The target is ribonuclease HII from Bacillota: MTFTAYEKDYRKKGSKLIAGIDEVGRGSLFGDVLSCAIIMKEDSNIEGVNDSKKLTAKKRKELYNKILEDSIAVGIGRADAKTIDKLNIKMATHLSMVRAIENLRDSQGNLVVPDLVLIDAENIETTIFQHSIIKGDENCYSIACASIIAKVYRDSLCDKWATIYPGYGIEKHKGYGTKFHREALKAYGPSPMHRKSFMNNLKKW

The starting binder is an antibody Fv: VH: QITLKESGPTLVKPTQTLTLTCTVSGFSLTRRIVNWIRQPPGKALEWLGVIELFGLTFYNAAFMSRLTITKDNSKNQVVLTMNNMDPVDTATYYCARDLRYPLGSPFEYWGQGTLVTVSS VL: DIQMTQSPSSLSASVGDRVTITCKASQDIDDDLAWYQQKPGKAPKLLIYDAKNRATGVPDRFSGSGYGTDFTFTISSLQPEDIATYFCQQYDTTESTFGQGTKLEIK

Structure prediction before any mutation:
């Protein structure tokens, strides 16, 4: 099975606007969980997307630009730390995925409604036909494209967040629970953007 | 074929608000990022800010309280608004397109620049 | 904020000379450094990015090197049309910063 087989098989069955969806930041102590929805051109097959776990940050940014140029539509959805604390991380992740789908826009800025969504290991509340793919970022081309977009975009948000809340190291660890981050939390306490529900569940604080 | 052009007033009085428009051609603002940079006479370039593909703004910390950057993808326009102008803000203002990264990038294409003078 | 210190501030050289300009970053920026040429009354032109890569259409006489904090820009054989001011830029952070420039003149 080729990396684009899910998209090709569904096109044979009549699907025309197939979106891949993946999230990033689910395990972070800080900031938003973020999802990307992306519709790639029919003949899109960017080299190196299937090696995503071997990518350097620089290579990931290069692929980001190529993916956007080769896309029909792209959308970003976010759920902030307050929403994560209110709902839980699973439901906030689903909300970010729904928002990403609702925000799909083409190069002219027009909203695009997919006729099928391919989602990395989640089943969400939507009226659009969906297919949940286990390890979708490894097994599905458009999900892998979405994964790269989501990762690069959330990393850029972390850079902005680090200027607002300096001293936690967000620009380096992207909000994940490194030793440096945990030591900063002990020294300064949580910021308004920290996911307080995650800190209550961490036994090693 | 890729062009950027800055337009707006060339003379502004102290305390007034500057509005500059960057009109682009040959690429889409849904796929590429335009930054604002300025150069005071005889001095180094200063990066002012950017609006990224999905509408998030980043500003130079020294100016962030006075800056607003917006865009209209359908009009191919990126607009800089800078409040409370002072004579030290006299500079040539440029818009420039990123090389490849959405953020933290060298700038491959530049507008011709527009000199804005702030004086009484 | 990352400070970029460029030297020399000005330089005179003869046609055919090898010219070297340096930039020093106040902290490690890996290879996230570009070099620009700016002629009087004109916008900057990108010459080198990622410390060592020539931009499209840039002649082979222009080169760059460095990693971390110390960076070098070289014109291997100076041409009359190379009269300009040259700037470095760091883009390791979203808030880019630029060197103050080196004014290059022909003797």
């Amino acid at each position: 099975m080729t990396f684009t087989a899910y998209e090709k098989d569904y096109r044979k069955k009549g699907s025309k606007l197939i979106a891949g969806i993946d999230e990033v930041g689910r395990g972070s102590l800080f900031g938003d969980v973020l999802s990307c929805a992306i519709i790639m051109k029919e003949d899109s097959n960017i080299e190196g997307v299937n090696d995503s776990k071997k990518l350097t940050a620089k290579k990931r940014k290069e692929l980001y630009n190529k993916i956007l140029e080769d896309s029909i539509a792209v959308g970003i959805g976010r759920a902030d730390a307050k929403t994560i604390d209110k709902l839980n991380i699973k439901m906030a992740t689903h909300l970010s995925m729904v928002r990403a789908i609702e925000n799909l826009r083409d190069s002219q800025g027009n909203l695009v409604v997919p006729d099928l969504v391919l989602i990395d290991a989640e089943n969400i509340e939507t009226t659009i036909f969906q297919h949940s793919i286990i390890k979708g970022d490894e097994n599905c081309y458009s999900i892998a494209c979405a994964s790269i977009i989501a990762k690069v975009y959330r990393d850029s948000l972390c850079d902005k967040w680090a200027t607002i809340y300096p001293g936690y190291g967000i620009e380096k660890h992207k909000g994940y629970g490194t030793k440096f981050h945990r030591e900063a939390l002990k020294a300064y306490g949580p910021s308004p953007m920290h996911r307080k529900s995650f800190m209550n569940n961490l036994k090693k604080w | 074929q890729i062009t950027l052009k800055e337009s707006g007033p060339t003379l502004v009085k102290p305390t007034q608000t500057l509005t500059l428009t960057c009109t682009v051609s040959g690429f889409s603002l849904t796929r590429r990022i335009v930054n604002w940079i300025r150069q005071p006479p005889g001095k180094a370039l200063e990066w002012l800010g950017v609006i990224e593909l999905f509408g998030l703004t980043f500003y130079n910390a020294a100016f962030m309280s006075r800056l607003t950057i917006t865009k209209d993808n359908s009009k191919n326009q990126v607009v800089l608004t800078m409040n409370n102008m002072d004579p030290v803000d006299t500079a040539t203002y440029y818009c420039a397109r990123d090389l490849r990264y959405p953020l933290g990038s060298p700038f491959e294409y530049w507008g011709q620049g527009t000199l804005v003078t702030v004086s009484s | 904020d990352i400070q970029m210190t460029q030297s020399p501030s000005s330089l005179s050289a003869s046609v055919g000379d090898r010219v070297t300009i340096t930039c020093k970053a106040s902290q490690d920026i890996d290879d996230d450094l570009a070099w620009y040429q700016q002629k009087p009354g004109k916008a900057p032109k990108l010459l080198i990015y990622d410390a060592k890569n020539r931009a499209t259409g840039v002649p082979d006489r222009f080169s760059g090197s460095g990693y971390g904090t110390d960076f070098t820009f070289t014109i291997s054989s100076l041409q009359p049309e190379d009269i300009a001011t040259y700037f470095c830029q760091q883009y390791d952070t979203t808030e880019s910063t630029f060197g103050q420039g080196t004014k290059l003149e022909i003797k």

Binder residues are marked HC for the heavy chain or LC for the light chain, and unmarked residues belong to the target. Numbering runs sequentially along each chain and follows no antibody scheme. All structures and binding effects here, however plausible, are computed rather than measured.

The site spans helical stretches at K58 to E69 and V152 to K160, a strand bearing V74 and I76, and a loop around S107. In the starting complex, CDR-H1 forms hydrogen bonds to the backbone of L68, S71 and S107. CDR-H2 lays HC F54 against V74, I76 and Y153, with HC L56 and HC F58 reaching K160. CDR-H3 touches V152, while HC R32 pairs with E69, and LC D31 and LC D50 form salt bridges to K58. Each round mutates the working design, the best one found so far.

## Round 1: HC 31, 56 and 101

Carrying HC R31F, HC L56M and HC Y101D, the binder is predicted to bind far less readily. No reliable complex emerges, so only the old contacts can be examined. HC R31 in CDR-H1 donates hydrogen bonds to the backbone of L68 and S71, which a phenyl ring cannot do. HC L56 in CDR-H2 rests against L157 and K160, and HC Y101 in CDR-H3 only grazes K61 and N65. Loss of the arginine's bonds is a plausible cause, but the three effects cannot be separated. The starting design stays.

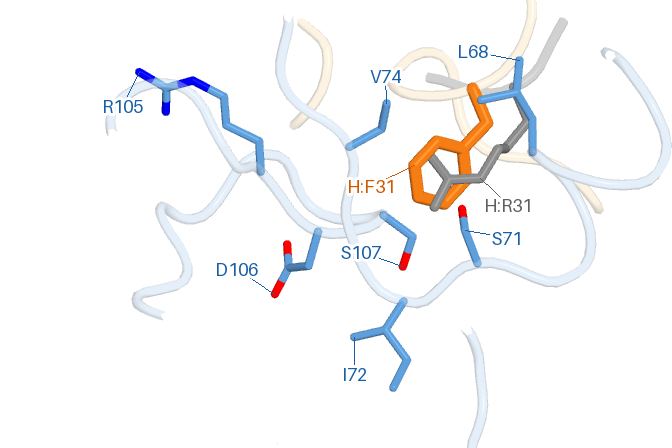
HC R31F near L68, S71 and S107, with the old side chain in gray, the new one in orange and target residues in blue. Dashes in these pictures mark polar contacts in a single prediction; the description keeps to bonds found in a majority of the models.

## Round 2: HC 102 and LC 95

When HC P102V and LC E95D enter the binder, predicted affinity rises. The CDR-H3 proline meets only V152, whereas valine keeps that contact and adds K61, whose long aliphatic stem can accommodate a small hydrophobic neighbor. LC 95, in CDR-L3, has no lasting contact as either acid. The valine is therefore the likelier contributor, although it is not tested alone. Both mutations join the working design.

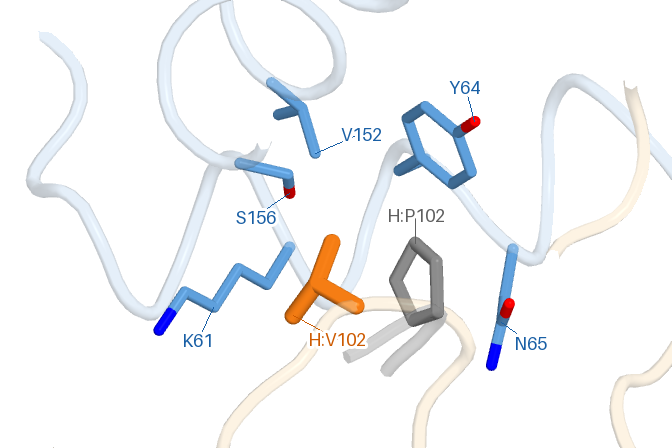
HC P102V among K61, Y64, N65 and V152.

## Round 3: HC 30 and 100

The computed binding verdict on HC T30H with HC R100D is roughly steady. In CDR-H1, histidine gives up the threonine's hydrogen bond to the S107 backbone and leans on Q108 and G109 instead. In CDR-H3, aspartate packs against N65 and forms a hydrogen bond with it, where arginine hardly made contact. A loss and a gain may cancel, or neither may matter much. The mutations are not kept.

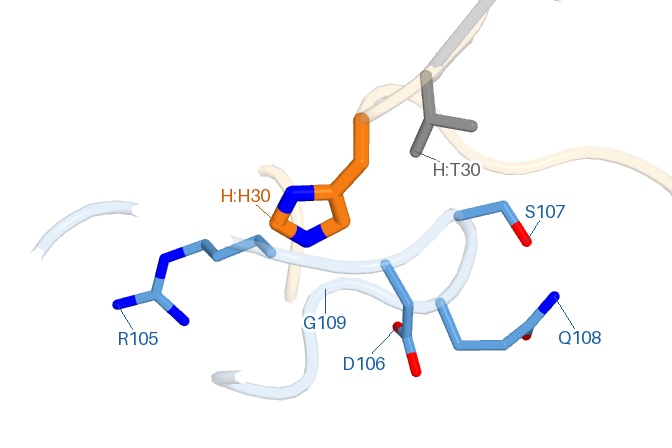
HC T30H beside the target loop from R105 to G109.

## Round 4: HC 30, 31 and 102

Together, HC T30V, HC R31K and HC V102L probably make little difference to binding, as modelled. Valine at HC 30 still touches S107 but lacks threonine's hydroxyl, and the hydrogen bond goes. Lysine at HC 31 preserves the bonds to the L68 and S71 backbone and adds one to that of E69, suggesting that another cationic donor can serve these carbonyls. Leucine at HC 102 keeps K61 and trades V152 for Y64. The working design is unchanged.

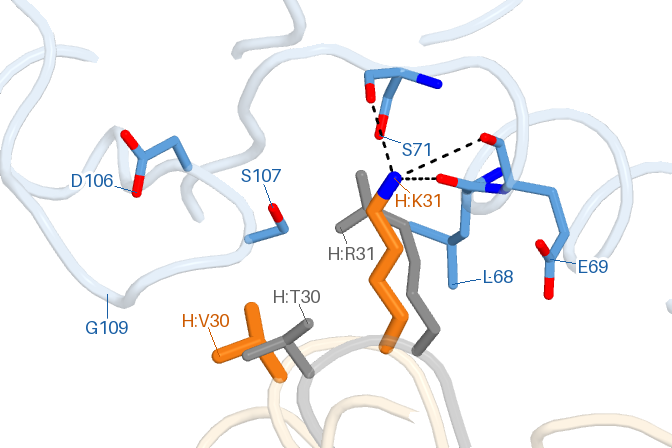
HC R31K and HC T30V with L68, E69, S71 and S107.

## Round 5: HC 52

Relative to the working design, HC E52V greatly weakens the predicted association. This CDR-H2 glutamate lies against Y153 and, in the starting complex, forms a hydrogen bond with it. Valine is shorter and offers the tyrosine hydroxyl no partner, and the variant cannot be placed on the target with confidence. Since the mutation comes alone, the position clearly matters, probably because it needs a polar acceptor. Glutamate is retained.

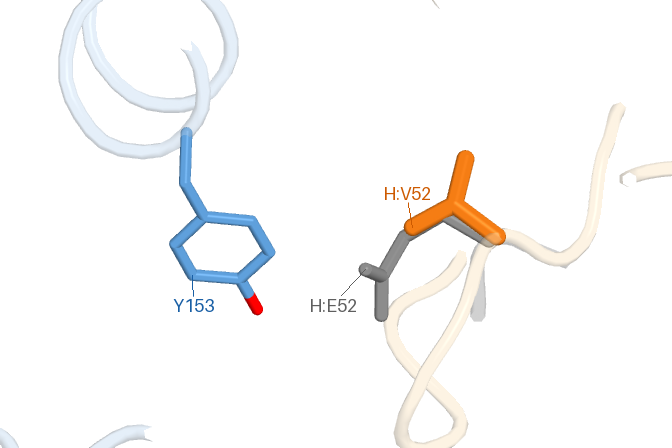
HC E52V beside Y153, with the variant superimposed on the earlier design's pose.

## Round 6: HC 104

Predicted affinity after HC G104P is improved. The CDR-H3 glycine makes no persistent contact and the proline merely brushes K61, so direct contact explains little. Proline restricts a backbone that glycine leaves flexible, and it may hold the loop nearer its bound shape, reducing the cost of ordering it. The mutation is carried forward.

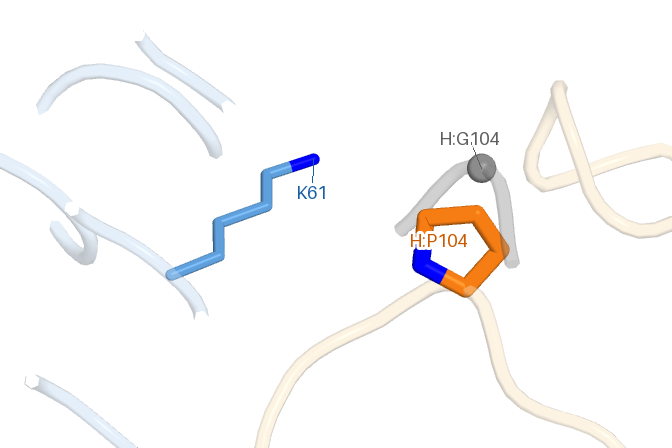
HC G104P next to K61.

## Round 7: HC 52

Bearing HC E52D, the binder is expected to bind less readily. Aspartate keeps both the hydrogen bond and the packing with Y153, despite being one methylene shorter. The differences lie elsewhere: HC Y101 gains Y64 and HC V102 gains V152, while HC L56 loses S156. The shorter reach may shift how CDR-H2 sits, but the contacts give no clear explanation. The working design keeps its glutamate.

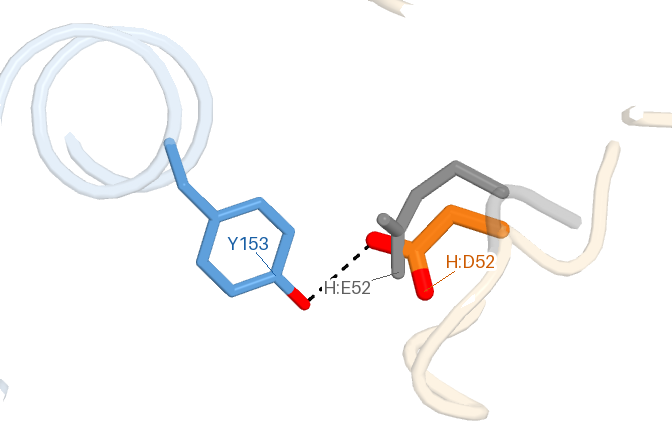
HC E52D beside Y153.

## Round 8: HC 28 and 56

When HC S28R and HC L56P are introduced, predicted affinity falls sharply, and no dependable binding mode remains. The CDR-H1 serine had a hydrogen bond to the S107 backbone, and the leucine covered Y153, S156, L157 and K160. Proline would cover less of that helix and could distort CDR-H2, while arginine may be too long to replace serine. Either could be responsible, and both are dropped.

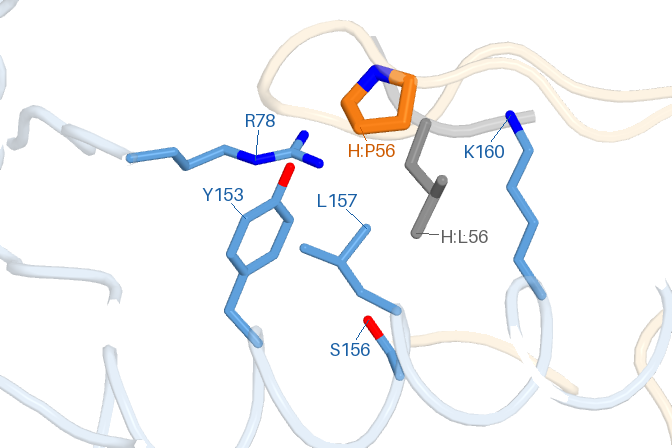
HC L56P with Y153, S156, L157 and K160.

## Round 9: HC 28 and 58

For HC S28G with HC F58T, the computed verdict is much worse binding. The model again settles on no trustworthy complex. Glycine removes the serine hydroxyl beside S107, and threonine removes the CDR-H2 ring that lies across S156 and K160. A broad aromatic face plausibly suits the lysine's stem better than a small polar side chain does, though this round cannot apportion the loss. Neither mutation is adopted.

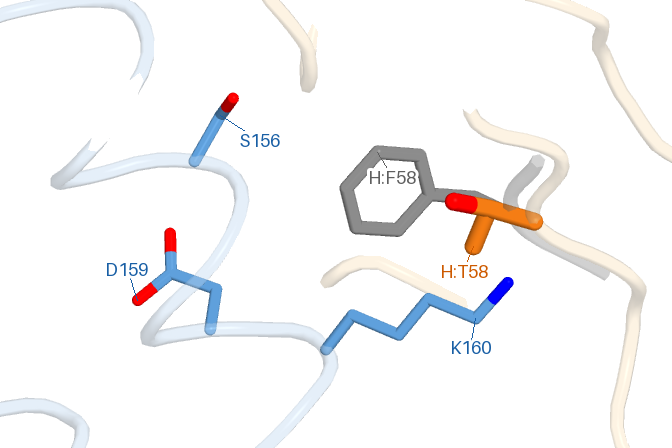
HC F58T with S156, D159 and K160.

## Round 10: HC 102

HC V102L is predicted to impair binding severely. Locally it seems to gain, keeping valine's contacts with K61 and Y64 and adding V152 and a hydrogen bond from its backbone to N65. Farther away, however, HC S28 and HC T30 lose their bonds to the S107 backbone, HC S28 moves against Q108, and HC L56 loses S156.

The larger side chain may nudge the whole binder out of its seat. Leucine is tolerated in round 4, alongside other mutations and before HC G104P, so any such penalty seems to depend on context. Valine stays.

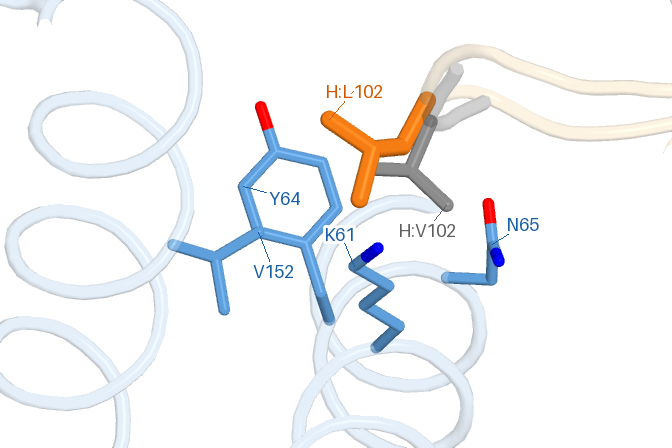
HC V102L among K61, Y64, N65 and V152.

## Round 11: HC 98, HC 102 and LC 32

Compared with the working design, the combination of HC D98S, HC V102I and LC D32Y weakens the modelled association. Isoleucine adds the same contacts with V152 and N65 as leucine does in round 10. Tyrosine in CDR-L1 packs against K58, which the aspartate only skimmed, but removes a negative charge near that lysine. HC 98 has no stable target contact in either form, although it could influence the shape of CDR-H3. The cause is unresolved, and all three are set aside.

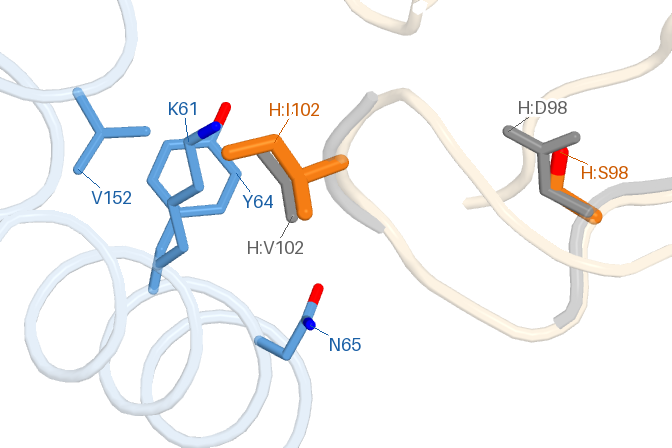
HC V102I and HC D98S, shown with K61, Y64, N65 and V152.

## Round 12: LC 30

Predicted affinity after LC D30L is greatly reduced. This CDR-L1 aspartate only just reaches K58. Leucine makes no regular contact at all, and HC L56 again loses S156. These changes look small for so large an effect. A reasonable inference is that the carboxylate attracts K58 without close contact, as part of an acidic patch, whereas leucine supplies neither charge nor useful packing. The aspartate remains.

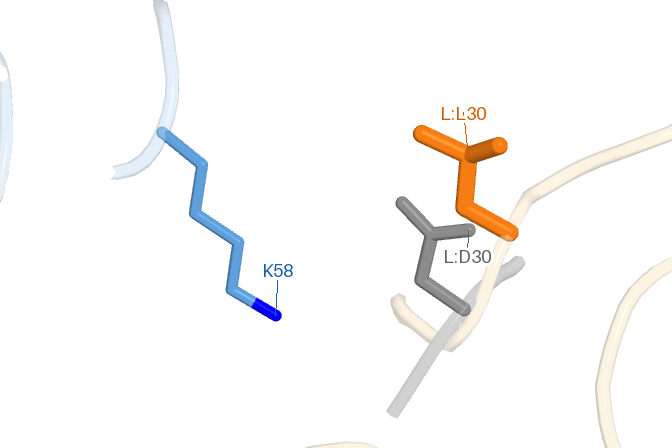
LC D30L near K58.

## Round 13: HC 52, 54 and 101

With HC E52R, HC F54L and HC Y101I, the binder is predicted to engage the target far less readily. Its placement is too uncertain to yield new contacts. Arginine replaces the acceptor for Y153 with a long cation, and leucine removes the aromatic ring from the patch of V74, I76 and Y153. Isoleucine displaces a tyrosine that by now lies along N65, L68 and E69, with its backbone bonded to N65. Each change could hurt, and none is kept.

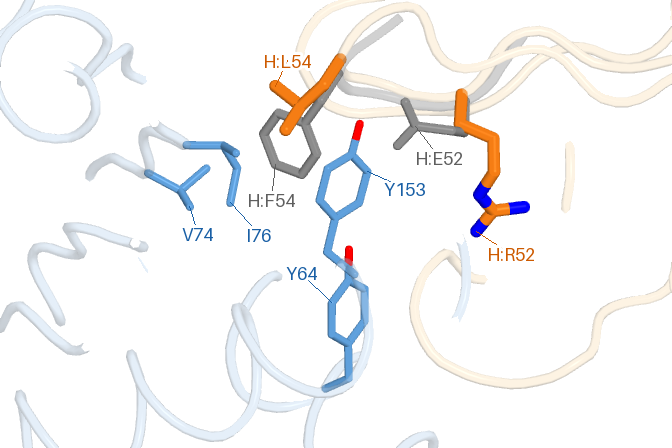
HC F54L and HC E52R with V74, I76 and Y153, the variant superimposed on the earlier design's pose.

## Round 14: HC 52, HC 53 and LC 94

When HC E52D, HC L53P and LC T94S go into the binder, predicted affinity rises substantially. Aspartate holds Y153 just as glutamate does. Proline at HC 53 gives up the leucine's glancing contact with L68, and LC 94 in CDR-L3 has no consistent contact before or after. Meanwhile HC S28 and HC T30 exchange their bonds to the S107 backbone for packing against Q108 and R105, respectively.

Since HC E52D alone is unfavorable in round 7, its companions evidently matter. The adjacent proline may shape CDR-H2 to suit the shorter acid, but no variant isolates it, and the contacts do not account for the size of the gain. All three mutations enter the working design.

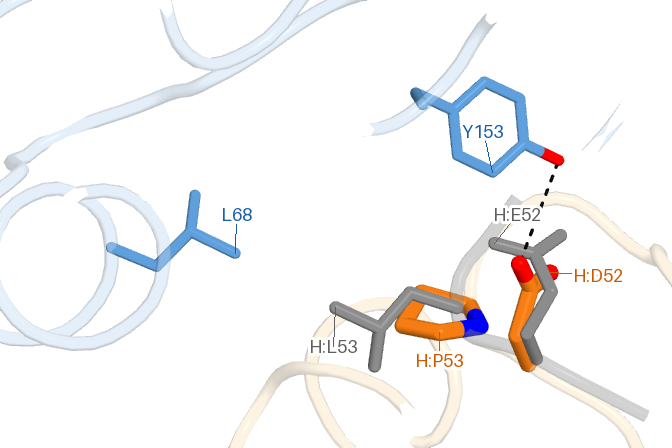
HC E52D and HC L53P with L68 and Y153.

## Round 15: HC 28, 30 and 101

The computed verdict on HC S28E, HC T30I and HC Y101H is far poorer binding. The binder adopts a different pose, in which HC 28 has left Q108 and HC 30 has left R105 and G109. Where the tyrosine lay along N65, L68 and E69, histidine meets T127 and forms a backbone-to-backbone hydrogen bond with Q130. Altering CDR-H1 and CDR-H3 together apparently undermines the original arrangement, with no single mutation identifiable as the cause. The working design stands.

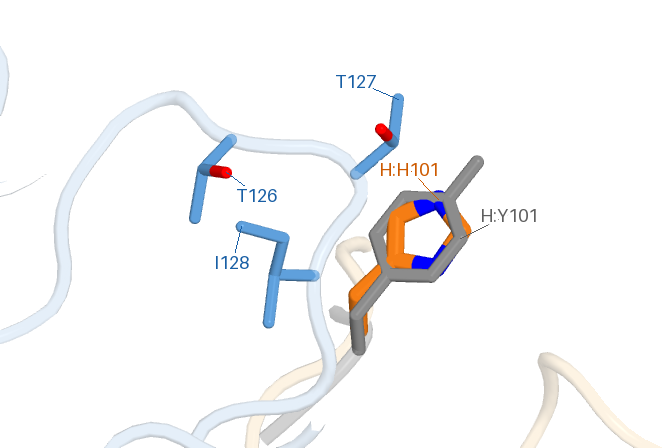
HC Y101H near T126, T127 and I128, with the old binder superimposed on the new pose.

## The final design

The best design is that of round 14, which is predicted to bind far better than the start. It carries HC E52D, HC L53P, HC P102V, HC G104P, LC T94S and LC E95D, and its interface is modelled with confidence.

Its sequence is: VH: QITLKESGPTLVKPTQTLTLTCTVSGFSLTRRIVNWIRQPPGKALEWLGVIDPFGLTFYNAAFMSRLTITKDNSKNQVVLTMNNMDPVDTATYYCARDLRYVLPSPFEYWGQGTLVTVSS VL: DIQMTQSPSSLSASVGDRVTITCKASQDIDDDLAWYQQKPGKAPKLLIYDAKNRATGVPDRFSGSGYGTDFTFTISSLQPEDIATYFCQQYDTSDSTFGQGTKLEIK

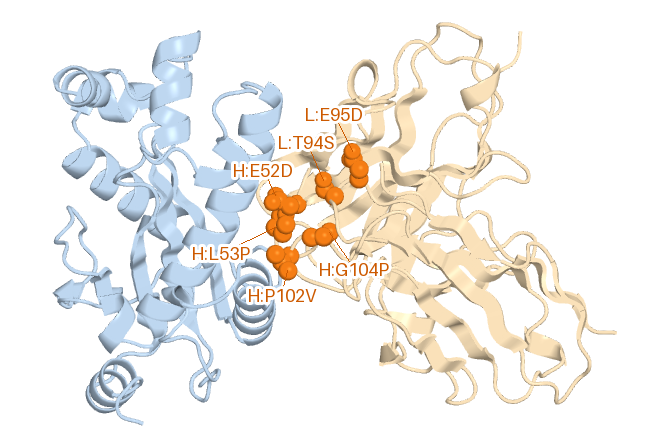
The final complex, with the target in pale blue, the binder in pale orange and side chains that differ from the start as orange spheres.

## What the target asks of a binder

The predictions favor a hydrophobic CDR-H2 accompanied by an acid. HC F54 covers I76 and Y153, HC L56 lies along the helix from Y153 to K160, and HC F58 meets D159 and K160, while HC T57 bonds to K160. HC 52 does best with a carboxylate for Y153, and aspartate is preferred only in the company of HC P53 and LC S94.

Around this core, they favor a cationic donor at HC 31 for the backbone near L68, and aspartates at LC 30, 31 and 32, which all end in salt bridges with K58. In CDR-H3, the preferred arrangement has tyrosine at HC 101 along N65, L68 and E69, a compact valine at HC 102 against K61 and Y64, and proline at HC 104, presumably for loop shape. HC S28 and HC T30 rest on the loop from R105 to G109 without needing their original hydrogen bonds.

The clearest changes to avoid are a hydrophobic residue in place of the acid at HC 52 or LC 30, and leucine at HC 102 once HC P104 is present. Replacing HC F54, HC L56, HC F58 or HC Y101 also accompanies large predicted losses, though only in combined mutations. Added local contact is an unreliable guide on this surface, where the predictions appear to reward side chains that let all the contacting loops sit well together.